# Minibinder designs against a DUF922 domain-containing protein from Weeksellaceae

Target sequence: MRILNFLLIFVSLSCFAQKIEWTEGYKLTPSDFGGKNPNIQTEKAAGSMISLEYRVLSTSIWTGKIKVKIFPTFDRETSWIQQEYISDYLLNHEQKHFDIAKIYADKLQKIVNENIKTTEDFNENFQRLYNDIYDEYYAFQLTYDLETNHGLNIAKQKDYDLKISELLKNCNNK

Starting binder: MASEEEILERAKAIYDSLKKSAEALSDEDDEVEVEVSDATVEEDGDDALLKIDLYMRKRRYFNFEHR

Predicted complex (target, then binder):
Amino acid sequence: MRILNFLLIFVSLSCFAQKIEWTEGYKLTPSDFGGKNPNIQTEKAAGSMISLEYRVLSTSIWTGKIKVKIFPTFDRETSWIQQEYISDYLLNHEQKHFDIAKIYADKLQKIVNENIKTTEDFNENFQRLYNDIYDEYYAFQLTYDLETNHGLNIAKQKDYDLKISELLKNCNNK
Amino acid sequence: MASEEEILERAKAIYDSLKKSAEALSDEDDEVEVEVSDATVEEDGDDALLKIDLYMRKRRYFNFEHR
């Protein structure tokens, strides 16, 4: 058996331990908001830095078959919370931002699974597919904040809590 | 039968094309971060797989307000 190593080393002093993936059953806690609070008066009590990521897992050298993982991350180093405003309600509002990212990560993952079989497919089409889903994702995120008034509208928050929970369940049923 | 040289040559071509595609996204948007680091080739039955540490992420900041 022969193992071939092709090593291009670029040392990343990365903060991967400081970024977390969405996982079933994990709820954000105050300790996940490790960034510095603003030191001025502001209308903002918390901020969440959330990314929609992809990772290329593998490619067949002979067939070009590619495996891509789509997932959201929450950045503990740049997300912050003002101590005096910590509450379950606030944490729930921020959790929904992360949940929305998971919904759209799963949506993009399905599209990728259906349309991206090879490195050629990836190089030709992935950027367009990612951008199309990201635009839908971001529009949902903006609408969520607009309608909940960044958490200040309790009735709308409850409506979105149910809507997002249902969307998460439907992603898992496929 | 493929030689080790042919395997590495094909792996490098695939690696270069994937890196170029990812970097094109980063060039378009300052909120996009690309990381490309290690690549290895592993046997998988009769196949050979390029294993690559390639990520792209697009970041956004979302706020909670108080009153």

All structures and effects on binding described here are computed predictions, not laboratory measurements.

## 1. L25M + D38E + R59Y + E65D

Binder L25 touches target Q127, D38 grazes target L8, and R59 lies against target M49. E65 forms a salt bridge with target K44. The variant's predicted binding is weaker than that of the starting design.

M25 adds target F126 and Y130, Y59 adds target S51, and D65 keeps the salt bridge. However, binder F64 loses its hydrogen bond to target E94, and the contacts do not clearly explain the decline.

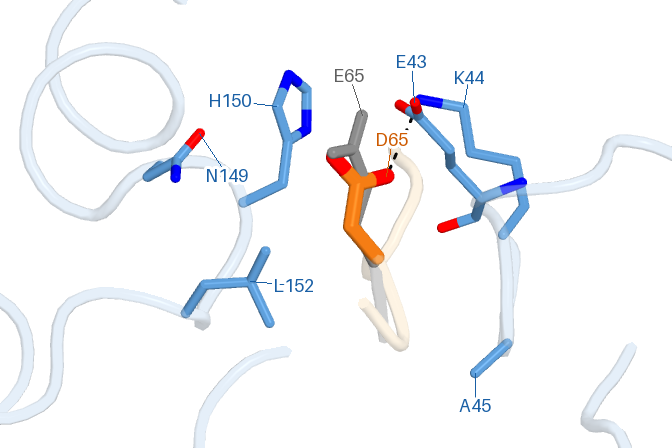
E65D near target E43, K44 and H150, with the old side chain gray, the new one orange and target residues blue. Only one of the repeated predictions is pictured each time, with dashes for its possible hydrogen bonds; some don't hold up in repeat predictions, and the text doesn't count them.

## 2. Y15L + V41M + R57H + F62R

Binder Y15 has no lasting contact, V41 has little, and R57 pairs with target E53. F62 sits among target I50, H97, Y138 and Q141. Relative to the starting design, this variant is predicted to bind far worse.

M41 reaches target I61, but H57 loses the salt bridge. R62 retains only target Y138 and loses its backbone bond to target S48. A charged side chain probably suits this partly hydrophobic pocket poorly.

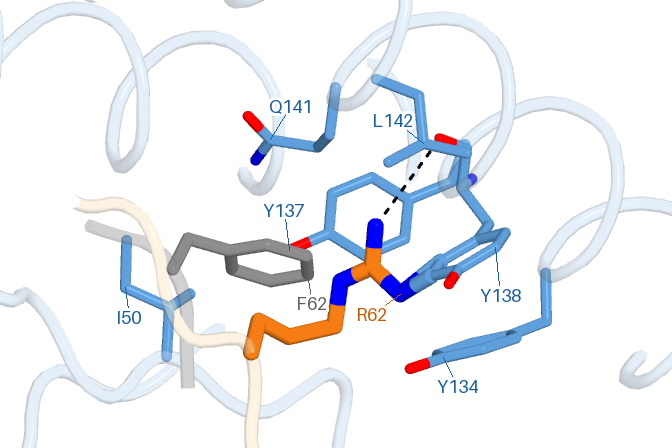
F62R near target I50, Y138 and Q141, with the old binder laid onto the new pose.

## 3. I14L + E42N + F62L

Binder I14 touches target T59 and I61, E42 makes no regular contact, and F62 occupies the pocket by target Y138. With these mutations, the model suggests a much poorer binder than the starting design.

L14 adds target T119, while L62 keeps the backbone bond but no longer reaches target Y138. Leucine may be too small here, although the mutation is not tested alone.

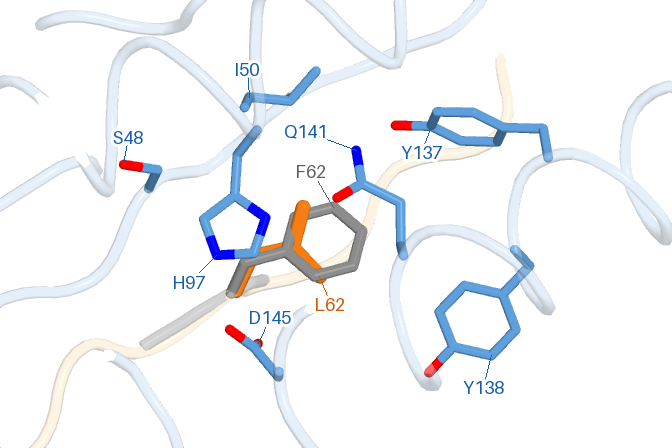
F62L beside target I50, H97, Y138 and Q141.

## 4. S17M + E42V + F62H + H66F

Binder S17 hydrogen-bonds to target N123, and H66 to target T42 and Y85. E42 is essentially free, and F62 sits in its pocket. Together, the mutations are expected to weaken the complex greatly.

M17 and F66 give up those hydrogen bonds, and H62 misses target Y138. A smaller, more polar ring may be an inadequate substitute for phenylalanine.

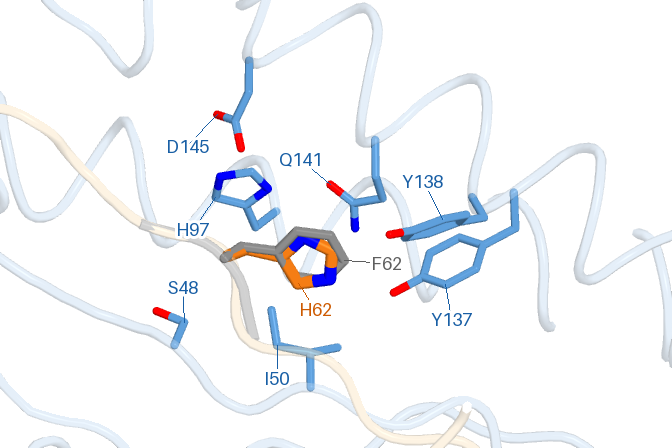
F62H among target S48, I50, H97 and Y138.

## 5. A39L + L50K + Y61F + E65D

Binder A39 has no stable contact, L50 pairs its backbone with target T59, Y61 hydrogen-bonds to target W80, and E65 pairs with target K44. In the model, this variant may well bind far less tightly than the starting design.

No reliable pose emerges, so new contacts are unknown. Possible causes include the charge introduced at position 50 and the hydroxyl removed at position 61.

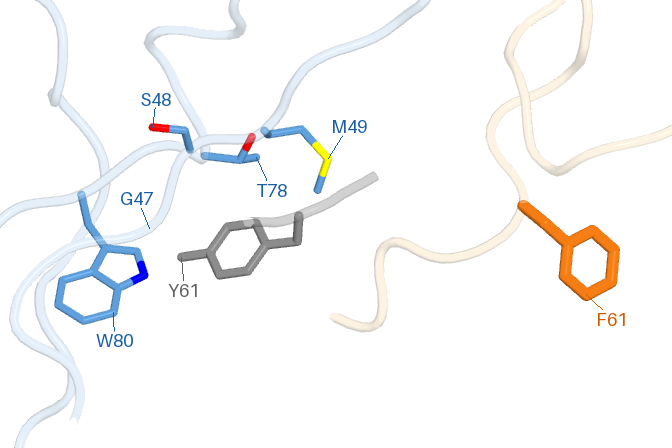
Y61F near target M49 and W80, with the variant laid onto the earlier pose.

## 6. Y15M + S37I + K51T + M56V

Binder Y15 and S37 make no consistent contact. K51 touches target S58, and M56 lies against target Y54 and Y130. The predicted result is far worse binding than the starting design's.

I37 finds target F16, but T51 only brushes the target and V56 loses target Y130. The shorter side chains may leave gaps along the paired strands.

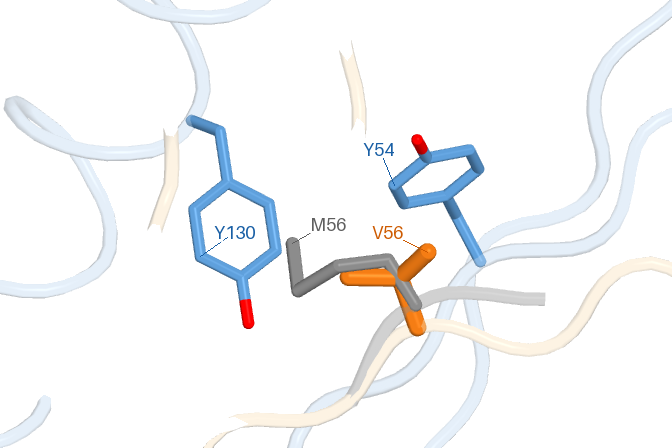
M56V beside target Y54 and Y130.

## 7. L25Q + Y55S + R60A + R67P

Binder L25 touches target Q127, Y55 touches target R55, and R60 touches target Y138. R67 skims target E43 and L152. Computed binding is stronger than the starting design's, and all four mutations carry forward.

S55 hydrogen-bonds to target E53 and R55. A60 keeps the contact with target Y138 and the backbone bond to target I50, while binder K58 and R59 gain backbone bonds to target Y130 and Y134. Smaller side chains may let the strand settle closer, though no mutation is isolated.

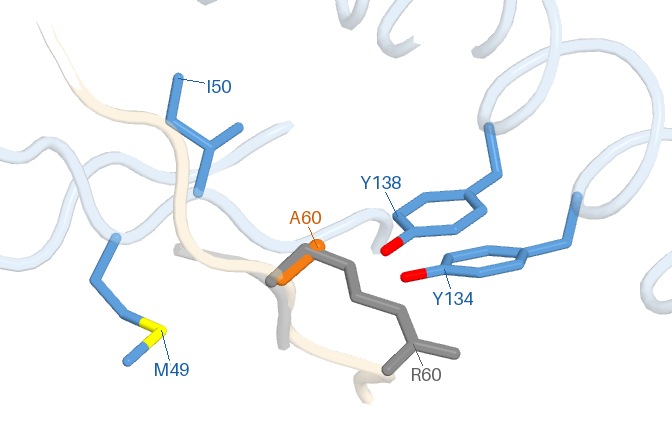
R60A near target I50, Y134 and Y138.

## 8. L50H + F64L + H66N

Binder L50 pairs with target T59, F64 nestles among target Y89, L90 and H93, and H66 hydrogen-bonds to target T42 and Y85. Relative to the best design so far, design 7, predicted binding is far worse.

The model cannot place the binder with confidence. Losing the ring at position 64 could leave its pocket underfilled, but the other mutations may contribute.

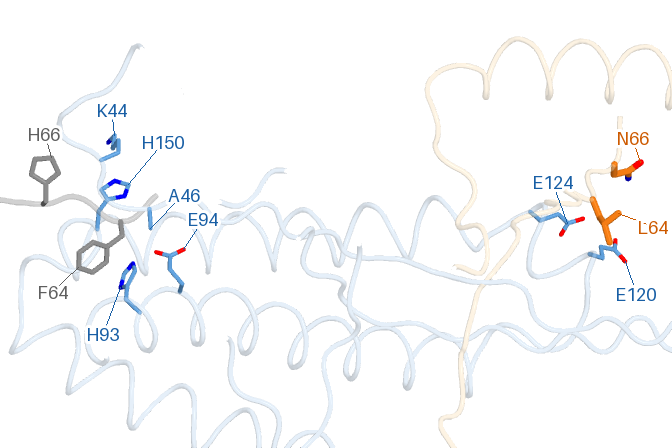
F64L + H66N with target K44, H93 and H150, the variant laid onto the earlier pose.

## 9. I14Q + D47S + L54F

Binder I14 rests on target T59 and I61, D47 hydrogen-bonds to target S60, and L54 touches target V56. These changes likely make a much poorer binder than design 7, according to the model.

F54 keeps its contacts, but S47 loses its hydrogen bond. Q14 bonds to target T59 and S60 while leaving target I61. The new polar contacts may not repay what is lost.

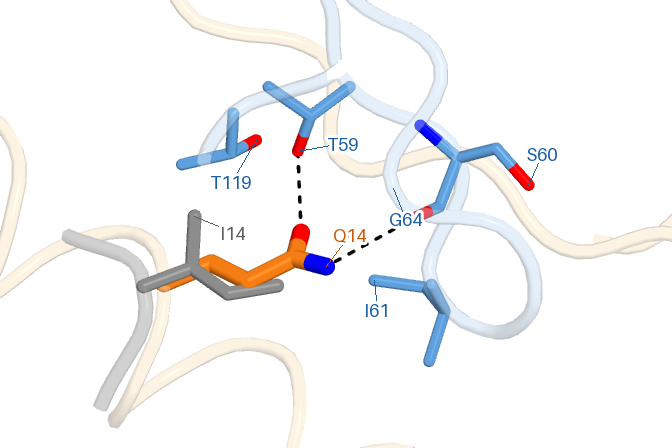
I14Q near target T59, S60 and I61.

## 10. A22V + N63E + E65S + H66K

Binder A22 grazes target Y54. N63 touches target K44, E65 forms a salt bridge with it, and H66 hydrogen-bonds to target T42 and Y85. The mutations are expected to strengthen the complex over design 7, and all are kept.

V22 lies against target Y54 and F122, plausibly filling a hydrophobic gap. E63 stays beside target K44, to which S65 now hydrogen-bonds, so the old salt bridge appears dispensable. K66 keeps the bond to target T42 and gains one to target Q82.

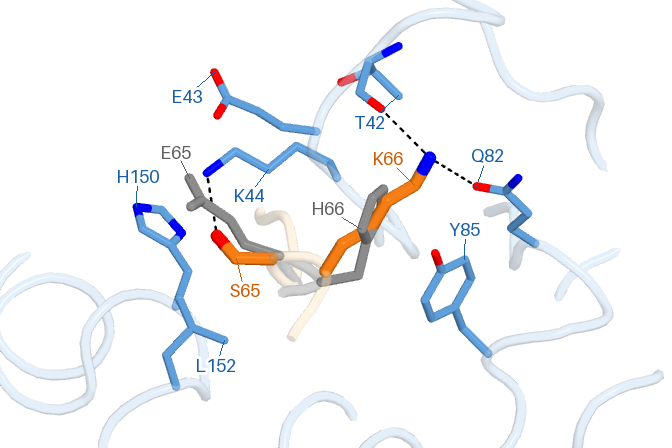
H66K + E65S near target T42, K44, Q82 and Y85.

## 11. V41F + L49H + K66D

Binder V41 touches target I61, L49 touches target S60, and K66 hydrogen-bonds to target T42 and Q82. In the prediction, this variant may well bind less tightly than design 10.

F41 and H49 keep their neighbours. D66 bonds to target Y85 but loses target T42 and Q82. Its short reach and negative charge beside target E43 may be unfavorable.

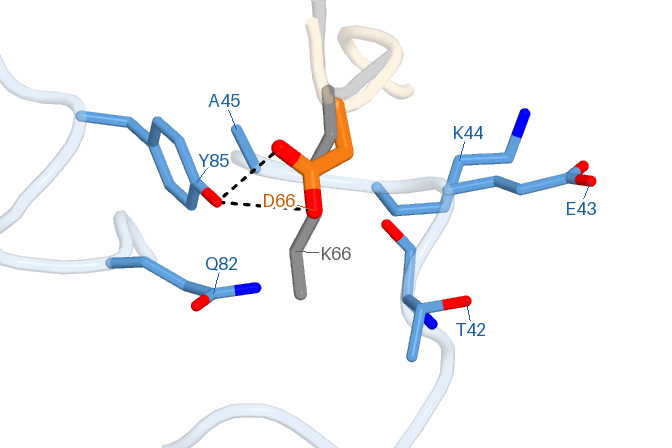
K66D among target T42, E43, Q82 and Y85.

## 12. S21T + A48I + I52P

Binder S21 brushes target F122 and N123, A48 touches target I61, and I52 contacts target V56 and L57. The predicted result is better binding than design 10's, so these mutations carry forward.

T21 sits against both its neighbours and hydrogen-bonds to target N123, while I48 offers target I61 more hydrophobic surface. Either could outweigh P52's loss of the backbone bond to target L57.

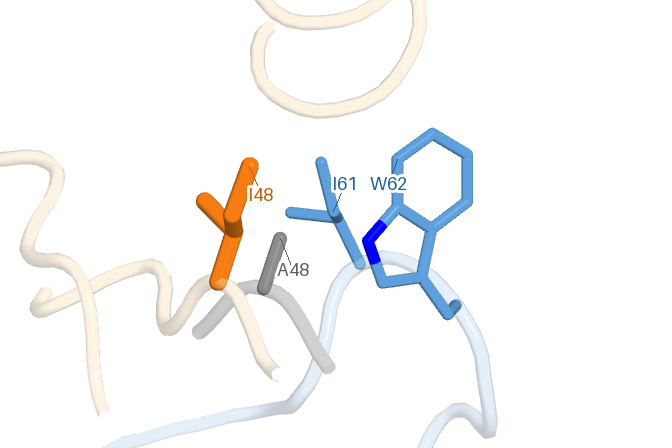
A48I beside target I61 and W62.

## 13. L18K + D46L + I48S

Binder L18 lies against target T119 and F122, D46 skims target W62, and I48 touches target I61. Modelled binding is far weaker than that of the best design so far, design 12.

The pose becomes uncertain. Placing a charge and a hydroxyl against hydrophobic target residues is a plausible cause.

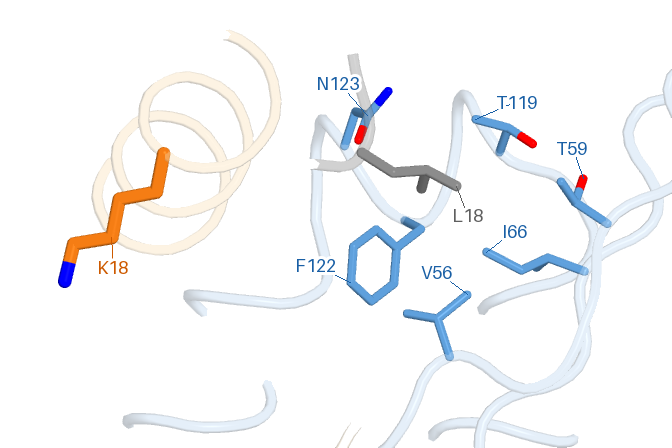
L18K near target T119 and F122, with the variant laid onto the earlier pose.

## 14. I7W + T21Y + I48Y + R57Q

Binder I7 touches target I61 and W62, T21 hydrogen-bonds to target N123, I48 touches target I61, and R57 pairs with target E53. Relative to design 12, the variant is predicted to bind worse.

W7 leaves target I61, and Y21 exchanges its hydrogen bond for bonds to the target backbone. Q57 bonds to target K19 and S51 but, like H57 earlier, lacks the salt bridge. That loss or the added bulk may be responsible.

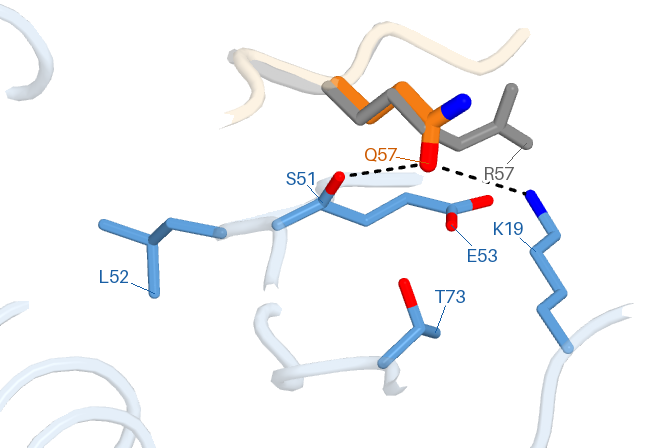
R57Q near target K19, S51 and E53.

## 15. E31N + A39P + R59F

Binder E31 and A39 have no persistent contact, while R59 touches target M49 and bonds through its backbone to target Y134. The model puts this variant roughly on par with design 12, which is retained.

F59 keeps target M49 but loses the backbone bond, and the loop mutations add almost no contact. Position 59 seems not to require a charge.

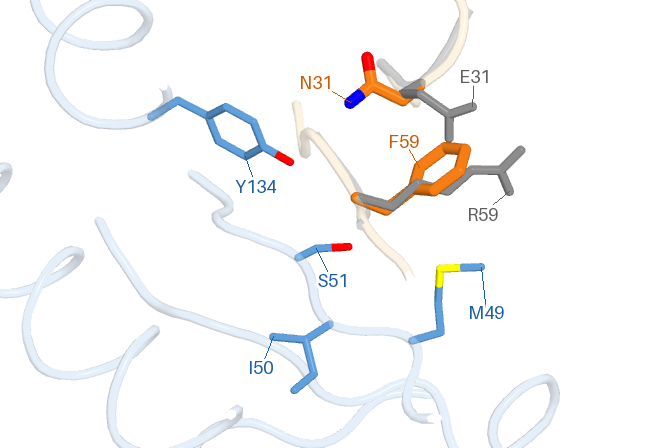
R59F + E31N near target M49 and Y134.

## 16. R10L + D46V + F62L + F64K

Binder R10 hydrogen-bonds to the backbone of target I61, and D46 grazes target W62. F62 and F64 occupy the pockets by target Y138 and Y89. The set is expected to weaken the complex severely compared with design 12.

No dependable pose is found. Removing both rings is the likeliest cause, consistent with earlier replacements at either position.

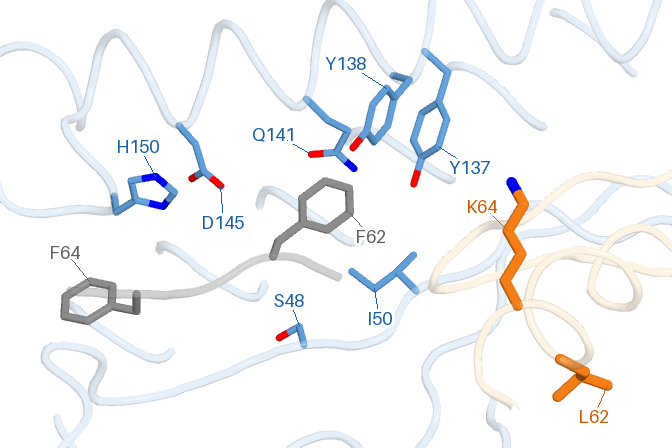
F62L + F64K with target I50, Y138 and H150, the variant laid onto the earlier pose.

## 17. E6Q + D46R + K58G + E63M

Binder E6 and D46 brush target W62, K58 lies along target Y130 and Y134, and E63 touches target K44. The prediction is that this variant may well bind less tightly than design 12.

G58 keeps its backbone bonds but no longer rests against the tyrosines, and may loosen the strand. M63 keeps its contacts but removes a negative charge near target K44.

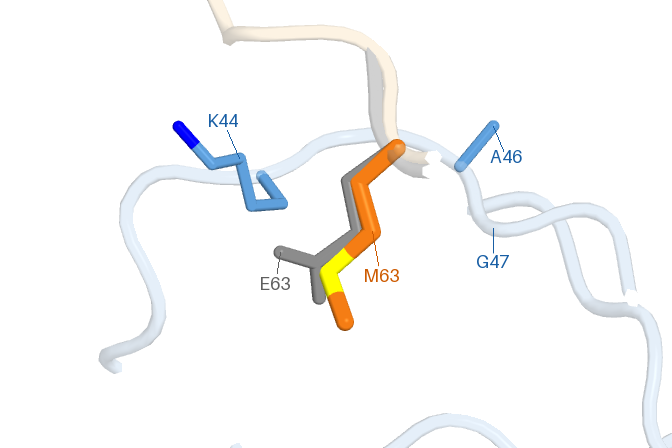
E63M beside target K44, A46 and G47.

## 18. M56R + K58D + Y61F + P67W

Binder M56 touches target Y54 and Y130, K58 touches target Y130 and Y134, Y61 hydrogen-bonds to target W80, and P67 touches target Y85. The predicted result is worse binding than design 12's.

D58 and W67 keep their neighbours. R56 loses target Y130, as V56 did, and F61 stays in place without its hydrogen bond. Either loss could matter.

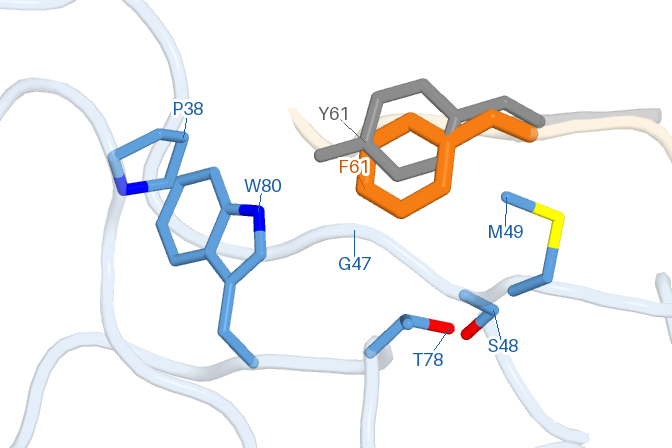
Y61F near target G47, S48, M49 and W80.

## The final design

Design 12 is the best overall, combining the mutations of designs 7, 10 and 12. It has a confidently modelled interface and is predicted to bind far better than the start.

Final sequence: MASEEEILERAKAIYDSLKKTVEAQSDEDDEVEVEVSDATVEEDGDDILLKPDLSMRKRAYFEFSKP

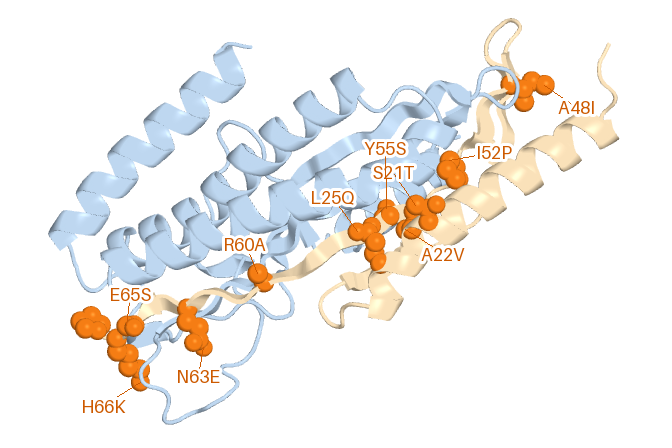
The final complex, with the target pale blue, the binder pale orange and side chains that differ from the start as orange spheres.

## What the target wants from a binder

The predictions favor an extended binder strand, roughly residues 54 to 65, paired with the target backbone from V56 to A45. Binder F62 and F64 appear to anchor it with large hydrophobic rings, and every design replacing either is predicted to bind far worse. Because mutations always come in groups, these assignments are inferences.

Along that strand, the predictions favor methionine at 56 reaching target Y130, arginine at 57 pairing with target E53, a side chain at 58 covering target Y130 and Y134, and tyrosine at 61 bonding to target W80. Small residues suit 55, 60 and 65, and lysine at 66 reaches target T42 and Q82.

Elsewhere, they favor aliphatic residues at binder 14, 18, 22, 48 and 50, facing target Y54, T59, I61 and F122, with threonine at 21 bonding to target N123. They disfavor charged or polar groups at those aliphatic positions, glycine at 58, aspartate at 66 and any loss of the two anchoring rings.